A nanobody against a viral nucleotide modification associated protein

Here is our target, a nucleotide modification associated domain-containing protein from a prokaryotic dsDNA virus: MTDQTFHTALKEMAELHDKKNLDYGTDEDPFANVRASEEFGIPAWLGAIVRANDKMSRLKTFAKKRQLANESVEDSLLDLANYAVIALVLYRQAEAIHGREAPEVNG

And here is our starting binder, a nanobody: QVQLVESGGGLVQPGGSLRLSCAASGISVRNKLLGWYRQAPGKQRELVARSLPGLSDGYADSVKGRFTISRDNDKSTVYLQMNSLKPEDTAVYYCNILDLMSPGGGAINSWGQGTQVTVSS

Predicted starting complex, target first:
């Protein structure tokens, strides 16, 4: 039964996210660094997708060359998964704001 | 040291075409968010076109179907093909490259100095 193995990976994802949270934001907004794209007209959830795409590109490089330059395959997979969850959270937050009034975006 | 240099602007008649180029040095365009913005006199800078790596490109409604953003990773260059130009497209056009891959340092935003596009009958 692989159910416990999947849930163990989810716990690892959460722990990695919590450990890296200092890299994403500030005490006042834990997603401030991820939201940087909003200042430039890109919704934050798409900014998270761009970061996920970078991890996907690294995995494609490993499949081609059997090497990663600066992180393991496992780390890239965990980061990819975490950015997808971050994108979901940010998308839901943007939908709540959009349903009331969309913020004006300046470059 | 990052530099973005736009070129290809100029004066063109309505209905004409221009291709803007943005040569990037000191930064790769691979896997970056790319954007073209424009600013007409007395107006705020507005997003015209953007390219998200691995995803579909996006355009402002006013230019959709007329403008196309592209990139050449080997030449480190971003392009904006502008067709069926209208007087309301008159503006300074700016290239933008946004690097979101520095989690500890936040986003790195790079802008060019702009190139003038004038569409005049």
């Amino acid at each position: 039964m692989t159910d416990q193995t999947f849930h163990t990976a989810l716990k690892e994802m959460a722990e990695l996210h919590d450990k890296k949270n200092l890299d994403y934001g500030t005490d006042e907004d834990p997603f401030a660094n991820v939201r940087a794209s909003e200042e430039f007209g890109i919704p934050a959830w798409l900014g998270a997708i761009v970061r996920a795409n970078d991890k996907m590109s690294r995995l494609k490089t490993f499949a081609k060359k059997r090497q990663l330059a600066n992180e393991s395959v496992e780390d890239s997979l965990l980061d990819l998964a975490n950015y997808a969850v971050i994108a979901l959270v940010l998308y839901r937050q943007a939908e709540a704001i959009h349903g009331r009034e969309a913020p004006e975006v300046n470059g | 040291q990052v530099q973005l240099v736009e070129s290809g602007g100029g004066l063109v008649q309505p209905g004409g075409s221009l291709r803007l180029s943005c040569a990037a040095s000191g930064i790769s365009v691979r896997n970056k968010l790319l954007g073209w913005y424009r600013q007409a006199p007395g107006k705020q800078r507005e997003l015209v076109a953007r390219s998200l790596p691995g995803l579909s490109d996006g355009y402002a409604d006013s230019v959709k179907g007329r403008f196309t953003i592209s990139r050449d990773n080997d030449k480190s260059t971003v392009y904006l093909q502008m067709n069926s130009l209208k007087p309301e497209d008159t503006a300074v056009y700016y290239c933008n490259i946004l690097d979101l891959m520095s989690p500890g340092g936040g986003a790195i935003n790079s802008w060019g100095q702009g190139t003038q596009v004038t569409v005049s009958s």

The site is mostly helical. It offers nonpolar side chains such as Phe40, Leu46, Val50 and the loop residue Ile42, alongside polar Asn33, Ser37 and Asn53 and charged Arg51 and Asp54. Numbering runs sequentially along each chain, rather than by an antibody scheme. The structures and outcomes I describe are all computed, not measured. Our first running best is the starting design, which has no reliable pose on the target.

1. The complex with G58T+N96W is predicted to be tighter than with the running best. A pose emerges, in which the binder's Trp96, in CDR3, packs against the target's Phe40, while our Thr58, in CDR2, finds no lasting partner. Pairing aromatic rings is a plausible way to bury nonpolar surface, though the two substitutions arrive together. We carry both forward.

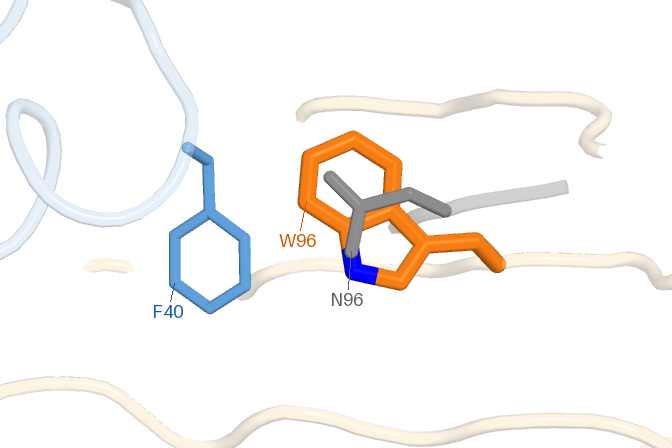
N96W beside the target's Phe40, with the old side chain gray, the new one orange and target residues blue, as in all the close-ups. Dashes in these pictures mark polar contacts in a single prediction; the description keeps to bonds found in a majority of the models.

2. Against the target, W96Y+N109S makes for a worse predicted binder. Our Trp96 and Asn109, both in CDR3, rest on the target's Phe40. With smaller side chains at both positions, the model cannot place the nanobody reliably, perhaps because too much of that cover goes at once.

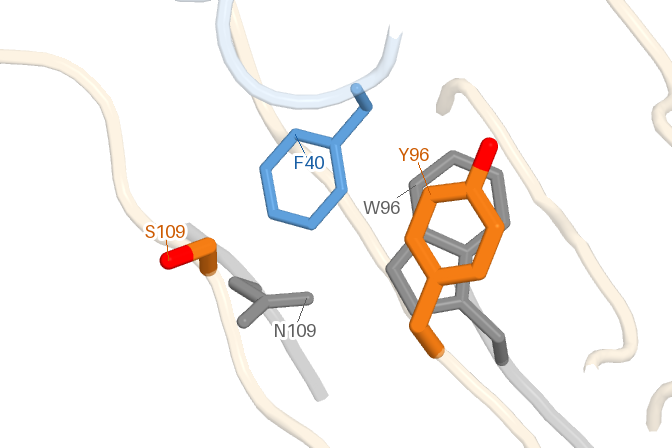
W96Y+N109S and the target's Phe40.

3. If I had to sum up the prediction for G54L+L100M in a word, it'd be worse. In CDR2, our Leu54 packs on the target's Asn53, which glycine only grazes. In CDR3, Met100 keeps leucine's contacts with the target's Gly47 and Arg51 but trades Val50 for Ser37. Our Asn31 gains a hydrogen bond to the target's Asn53, yet our Leu52 also leaves Val50, and uncovering that nonpolar side chain may be the cost.

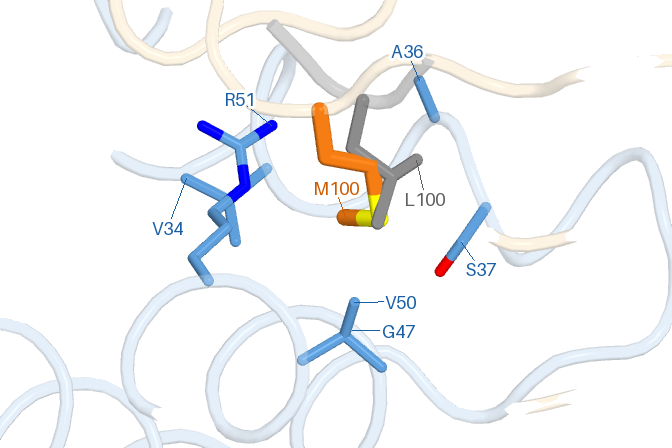
L100M among the target's Ser37, Gly47, Val50 and Arg51.

4. For G54S+A107L and this target, the prediction is unfavorable. Our Ser54 hydrogen-bonds to the target's Asn53, and our Leu107, in CDR3, packs on the target's Ala36, where the old residues only brush these partners. Both look like gains, so the contacts don't explain the result.

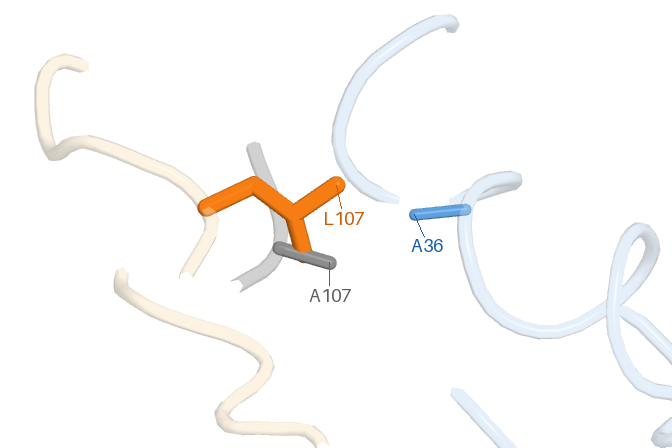
A107L next to the target's Ala36.

5. Bottom line on L52I+L55K: much poorer predicted binding. In the running best's CDR2, Leu52 sits on the target's Ile42 and Val50, and Leu55 skims the target's Leu46. The mutant has no dependable pose. Different branching at 52 or a charge near this greasy patch could be responsible.

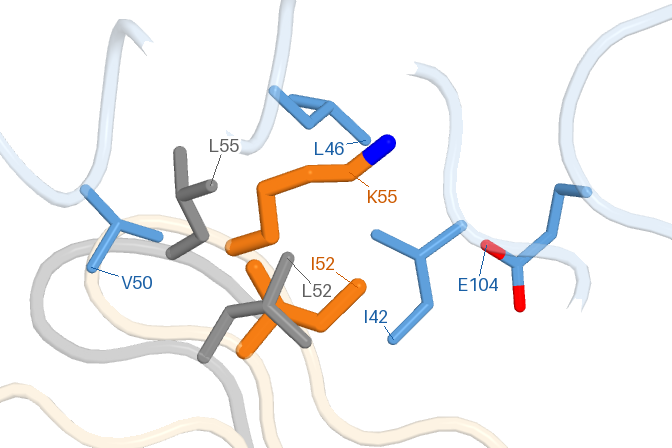
L52I+L55K with the target's Ile42, Leu46, Val50 and Glu104.

6. With L52Y+S56F, the modelled complex is likely tighter than with the running best. The pose shifts. Our Tyr52 keeps the target's Ile42, gives up Val50, and reaches Leu46 and the C-terminal Val105 and Gly107, hydrogen-bonding to the Gly107 backbone. Our Phe56 packs on Leu46, where serine has no steady partner. Our Leu47 and Arg50 also meet the target's tail, and our Pro53 gains a backbone hydrogen bond to its Asn53. Broad rings seem to suit this nonpolar patch, and the pair joins the running best.

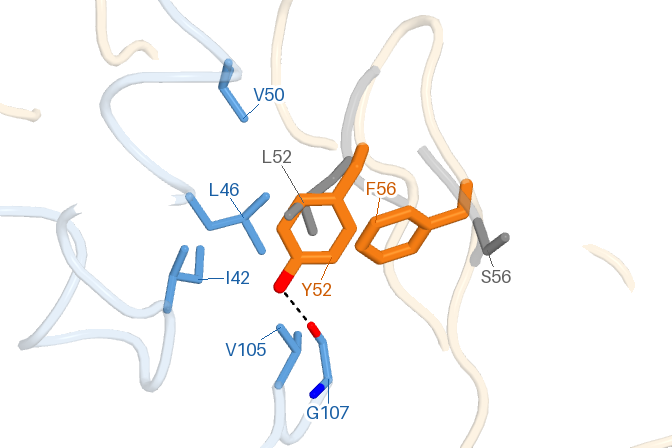
L52Y+S56F with the target's Ile42, Leu46, Val50, Val105 and Gly107.

7. L33F+R50H+L98Y makes for a binder predicted to be worse. In a shifted pose, our Phe33, in CDR1, spreads from the target's Val50 onto Ile42 and Gly47. Our Tyr98, in CDR3, adds Ser37 to leucine's Phe40 contact, and our Asp99 forms a salt bridge with the target's Arg51. But in CDR2, His50 lacks arginine's hydrogen bonds to the target's Phe40 and Gly107 backbones, and our Tyr52 lets go of the tail. Those losses may outweigh the gains.

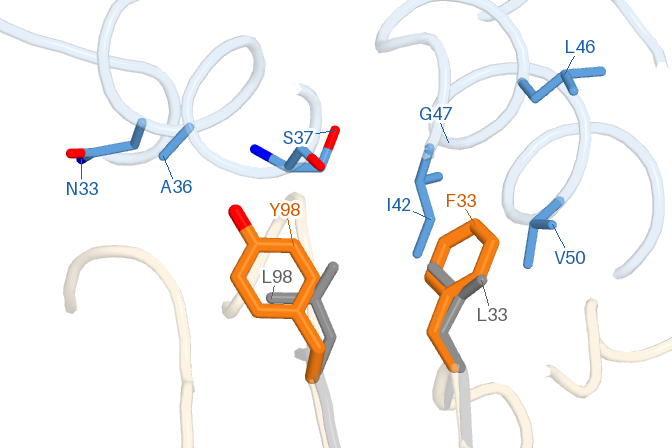
L98Y+L33F near the target's Ser37, Ile42, Gly47 and Val50, with the old binder laid onto the new pose.

8. My short summary of F56L+L98Y is much worse, as modelled. Our Phe56 lies on the target's Leu46 and our Leu98 on its Phe40, and with both replaced, no convincing pose remains. Tyr98 appears in the previous mutant too, but never alone, so I can't divide the blame.

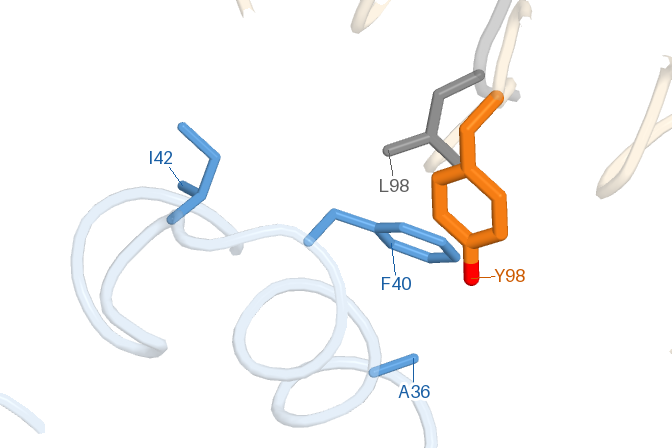
L98Y with the target's Ala36, Phe40 and Ile42.

9. Y52R+G54V+F56I, against this target, comes out strongly unfavorable in the prediction. The mutant cannot be placed with confidence. It removes both CDR2 rings from the target's Leu46, brings a charge to a nonpolar patch, and puts a branched side chain where our flexible Gly54 grazes the target's Asn53. Any of these could hurt.

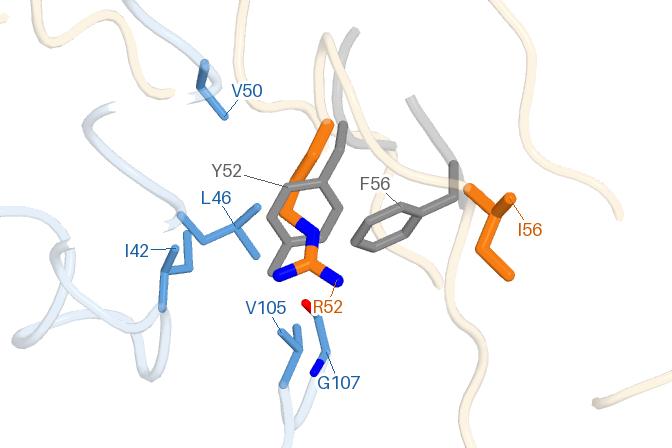
Y52R+F56I near the target's Ile42, Leu46, Val105 and Gly107, with the mutant laid onto the earlier design's pose.

10. The bottom line on L33V+Y52Q is poorer predicted binding. Our Val33 touches the target's Ile42 as well as Val50, but of tyrosine's partners, our Gln52 keeps only Ile42. Our Leu47 and Arg50 stop packing on the tail, and our Pro53 loses its hydrogen bond, although Arg50 gains one to the target's Gly41 backbone. A slim, polar amide probably covers this patch less well than a ring.

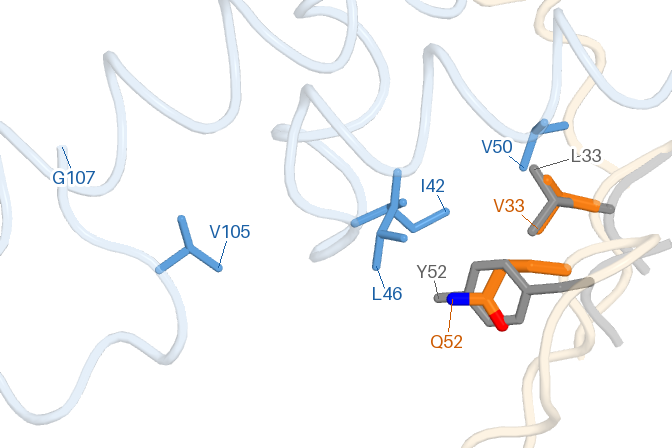
Y52Q+L33V with the target's Ile42, Leu46, Val50, Val105 and Gly107.

11. The complex bearing R50K+F56L+T58N is expected to be far looser than with the running best. In that design, our Arg50 hydrogen-bonds to the target's Phe40 and Gly107 backbones, our Thr58 also bonds to Gly107, and our Phe56 covers Leu46. The mutant has no trustworthy pose. Lysine keeps the charge but lacks arginine's broad hydrogen-bonding head, which may matter, though the other substitutions could too.

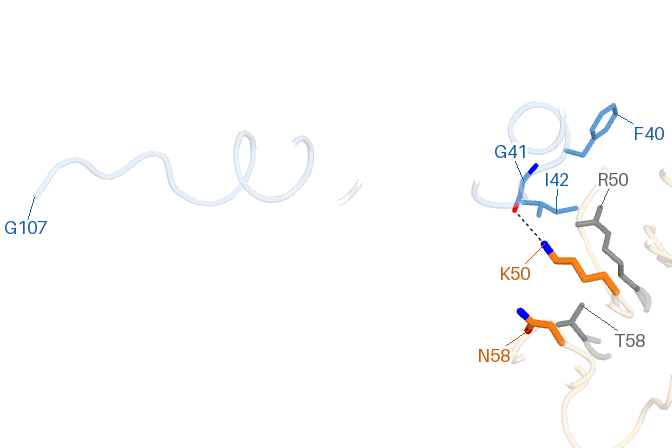
R50K+T58N with the target's Phe40, Gly41, Ile42 and Gly107.

12. In the model, R50F+M101A makes for a much worse binder. The pose moves, and our Phe50 packs on the target's Phe40 and Ile42 but cannot make arginine's hydrogen bonds. In CDR3, Ala101 only skims the target's Asn33 and Arg51, where methionine packs on Arg51 and Asp54. Our Tyr52 also loses the tail. Extra packing around Phe40 apparently doesn't make up for all this.

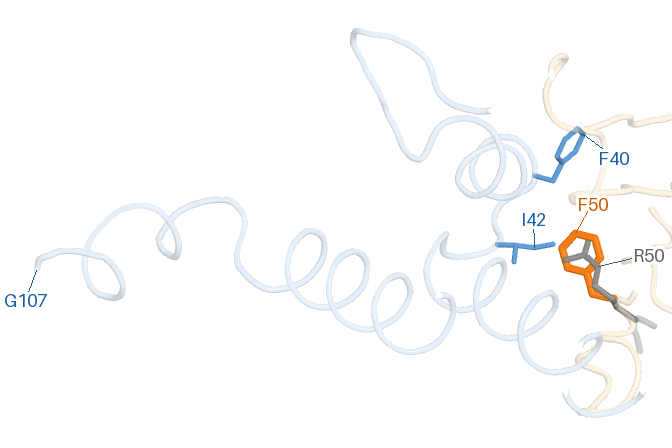
R50F with the target's Phe40, Ile42 and Gly107.

13. If I had to sum up P53A+W96L, I'd say far worse in the prediction. Our Pro53, in CDR2, packs on the target's Val50 and hydrogen-bonds through its backbone to Asn53, while our Trp96 covers the target's Phe40. No reliable pose survives the change. Alanine may loosen the loop, and leucine offers less surface than tryptophan, but we can't separate the two.

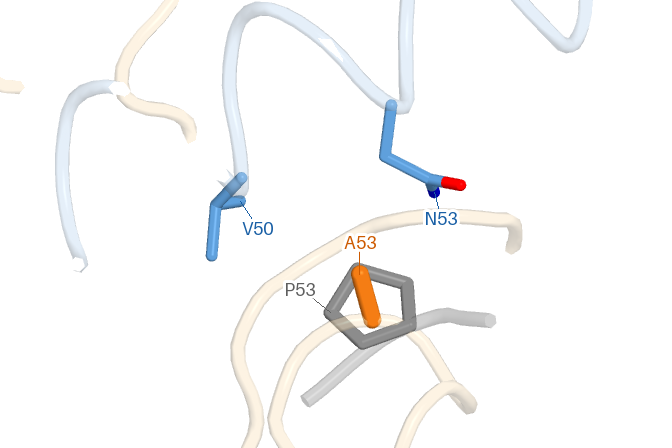
P53A beside the target's Val50 and Asn53.

14. For Y52L+T58G, the computed verdict is unfavorable. Both substitutions restore starting residues. Our Leu52 holds the target's Ile42 and Leu46 but not the tail, and our Gly58 lacks threonine's hydrogen bond to the target's Gly107. As the pose shifts, our Tyr37 and Leu98 gain packing, while our Leu100 leaves the target's Ser37 and Val50. Losing both hydroxyl groups plausibly weakens the hold on the tail.

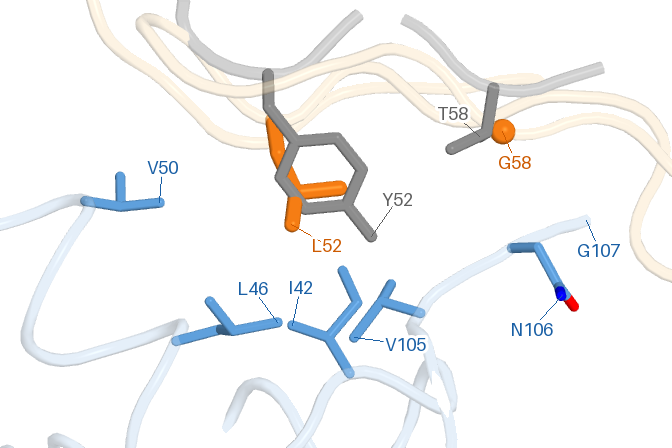
Y52L+T58G with the target's Ile42, Leu46, Val105 and Gly107.

15. Bottom line on Y52E+L100N: predicted binding is much poorer. Our Tyr52 covers the target's Ile42 and Leu46, and our Leu100 lies among its Ser37, Gly47, Val50 and Arg51. With a charged and a polar side chain in their places, the model finds no settled pose. Burying such groups without partners is costly, which is a likely explanation.

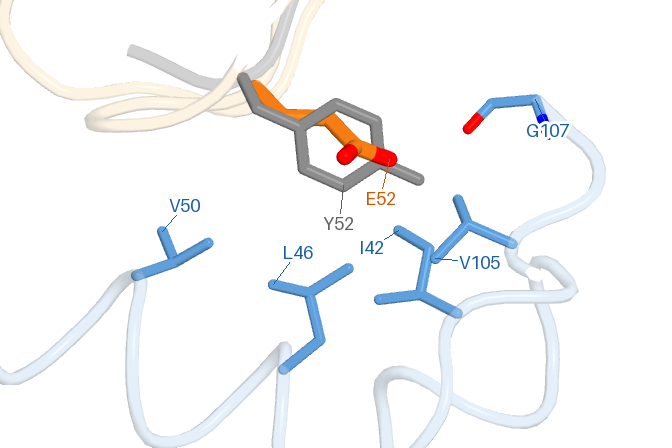
Y52E near the target's Ile42, Leu46, Val105 and Gly107, with the mutant laid onto the earlier design's pose.

16. With N31K+K32S+M101D, the predicted complex is tighter than with the running best. Our Asp101 keeps methionine's packing on the target's Arg51 and adds a salt bridge, despite sitting near the like-charged Asp54. In CDR1, Lys31 packs on Asp54 without asparagine's hydrogen bond, position 32 still has no steady partner, and our Arg30 gains a salt bridge to Asp54. Our Leu55 reaches the target's Val50 as our Leu100 leaves it, and our Tyr52 slips off Val105. Charge pairing is my best guess for the gain, and all three substitutions carry forward.

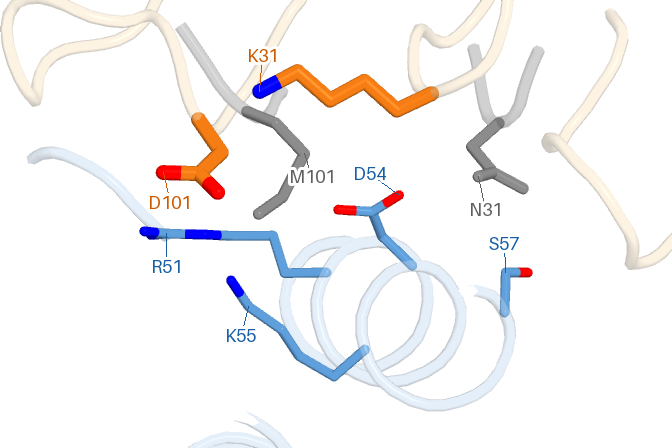
M101D+N31K with the target's Arg51, Asp54, Lys55 and Ser57.

17. Against the target, L33P+G105S+N109D makes for a far worse predicted binder. Our Pro33 still packs on the target's Ile42 and Val50, and our Asp109 on its Phe40. But in CDR3, Ser105 loses glycine's backbone hydrogen bond to the target's Asn33. Our Arg50 leaves the target's Ile42, and our Lys31 nears its like-charged Arg58. Proline and serine may also strain a backbone that suited the old residues.

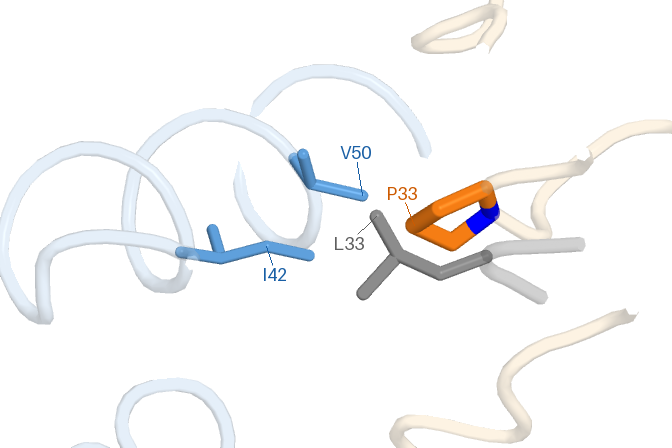
L33P beside the target's Ile42 and Val50.

18. In a word, the prediction for Y52L+W96N is worse. Our Leu52 keeps the target's Ile42 but trades Leu46 for Val50. Our Asn96 still touches the target's Phe40, which gains our Leu33 and Arg50 as neighbors and loses our Asn109. Our Lys31 also approaches the target's like-charged Arg51. The pose survives without these two rings, but smaller side chains probably bury less surface.

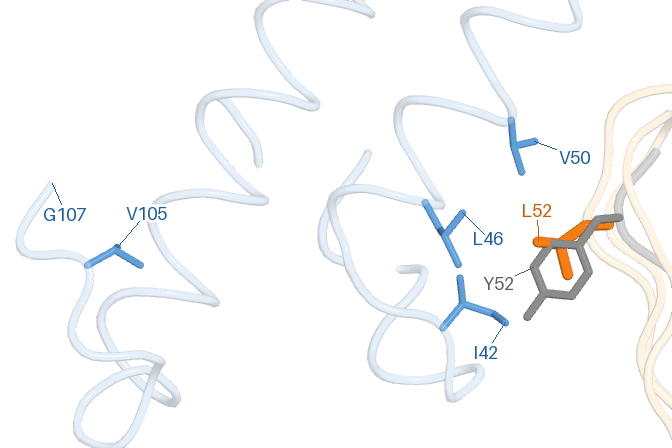
Y52L with the target's Ile42, Leu46, Val50, Val105 and Gly107.

19. R50T+F56Y is predicted to be strongly unfavorable against this target. Our Thr50 just brushes the target's Ile42, where arginine packs on it and hydrogen-bonds to the Phe40 backbone. Our Tyr56 only grazes the target's Leu46, as phenylalanine does in the running best. New CDR3 contacts, including a hydrogen bond from our Asn109 to the target's Glu39, don't compensate. I suspect the loss of arginine, though it isn't tested alone.

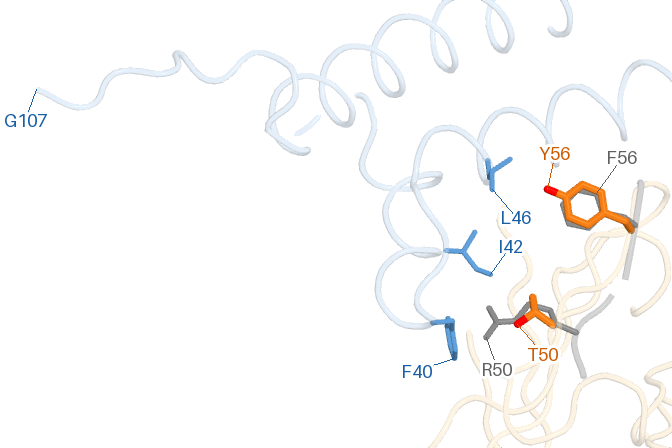
R50T+F56Y with the target's Phe40, Ile42, Leu46 and Gly107.

The best design overall is mutant 16, which carries N31K+K32S+L52Y+S56F+G58T+N96W+M101D relative to the start. It is predicted to bind far better than the starting nanobody, with moderate confidence in the interface. Here is its sequence: QVQLVESGGGLVQPGGSLRLSCAASGISVRKSLLGWYRQAPGKQRELVARSYPGLFDTYADSVKGRFTISRDNDKSTVYLQMNSLKPEDTAVYYCWILDLDSPGGGAINSWGQGTQVTVSS

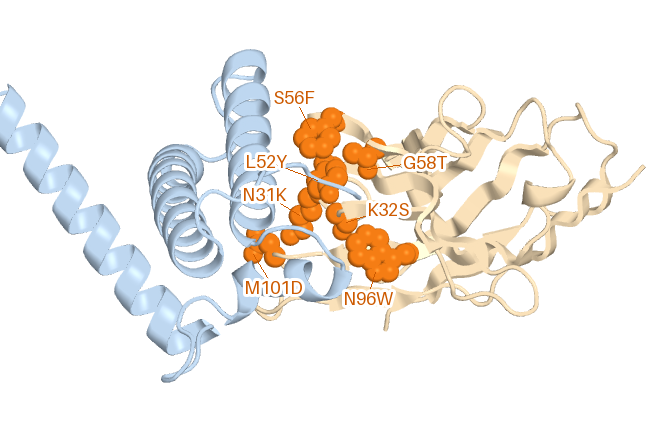
The final complex, with the target pale blue, the binder pale orange and the side chains that differ from the start as orange spheres.

So what does this target want? Every mutant changes several residues, so these are patterns rather than isolated effects. The predictions favor broad cover of its nonpolar surface: the binder's Trp96, Leu98 and Asn109 around the target's Phe40, and the binder's Leu33, Tyr52, Pro53 and Leu55 across its Ile42, Leu46 and Val50. The binder's Leu100 packs on the target's Gly47 and Arg51. Phe56 also belongs to the favored design, though its final contact is light, and the earlier grip on the target's tail is no longer a steady feature.

Around that surface, the predictions favor specific polar partners. The binder's Arg50 reaches the target's Phe40 backbone, and the backbones of its Pro53 and Gly105 bond to the target's Asn53 and Asn33. The binder's Asp101 pairs with the target's Arg51, while its Arg30 pairs with Asp54, with Lys31 alongside.

The predictions argue against replacing the binder's Arg50 or Gly54, shrinking its rings at 52, 56 or 96, and putting charge at 52 or a polar amide at 52 or 100. They also warn against trusting a new contact just because it is there, since several mutants gain contacts and are still predicted to bind less well.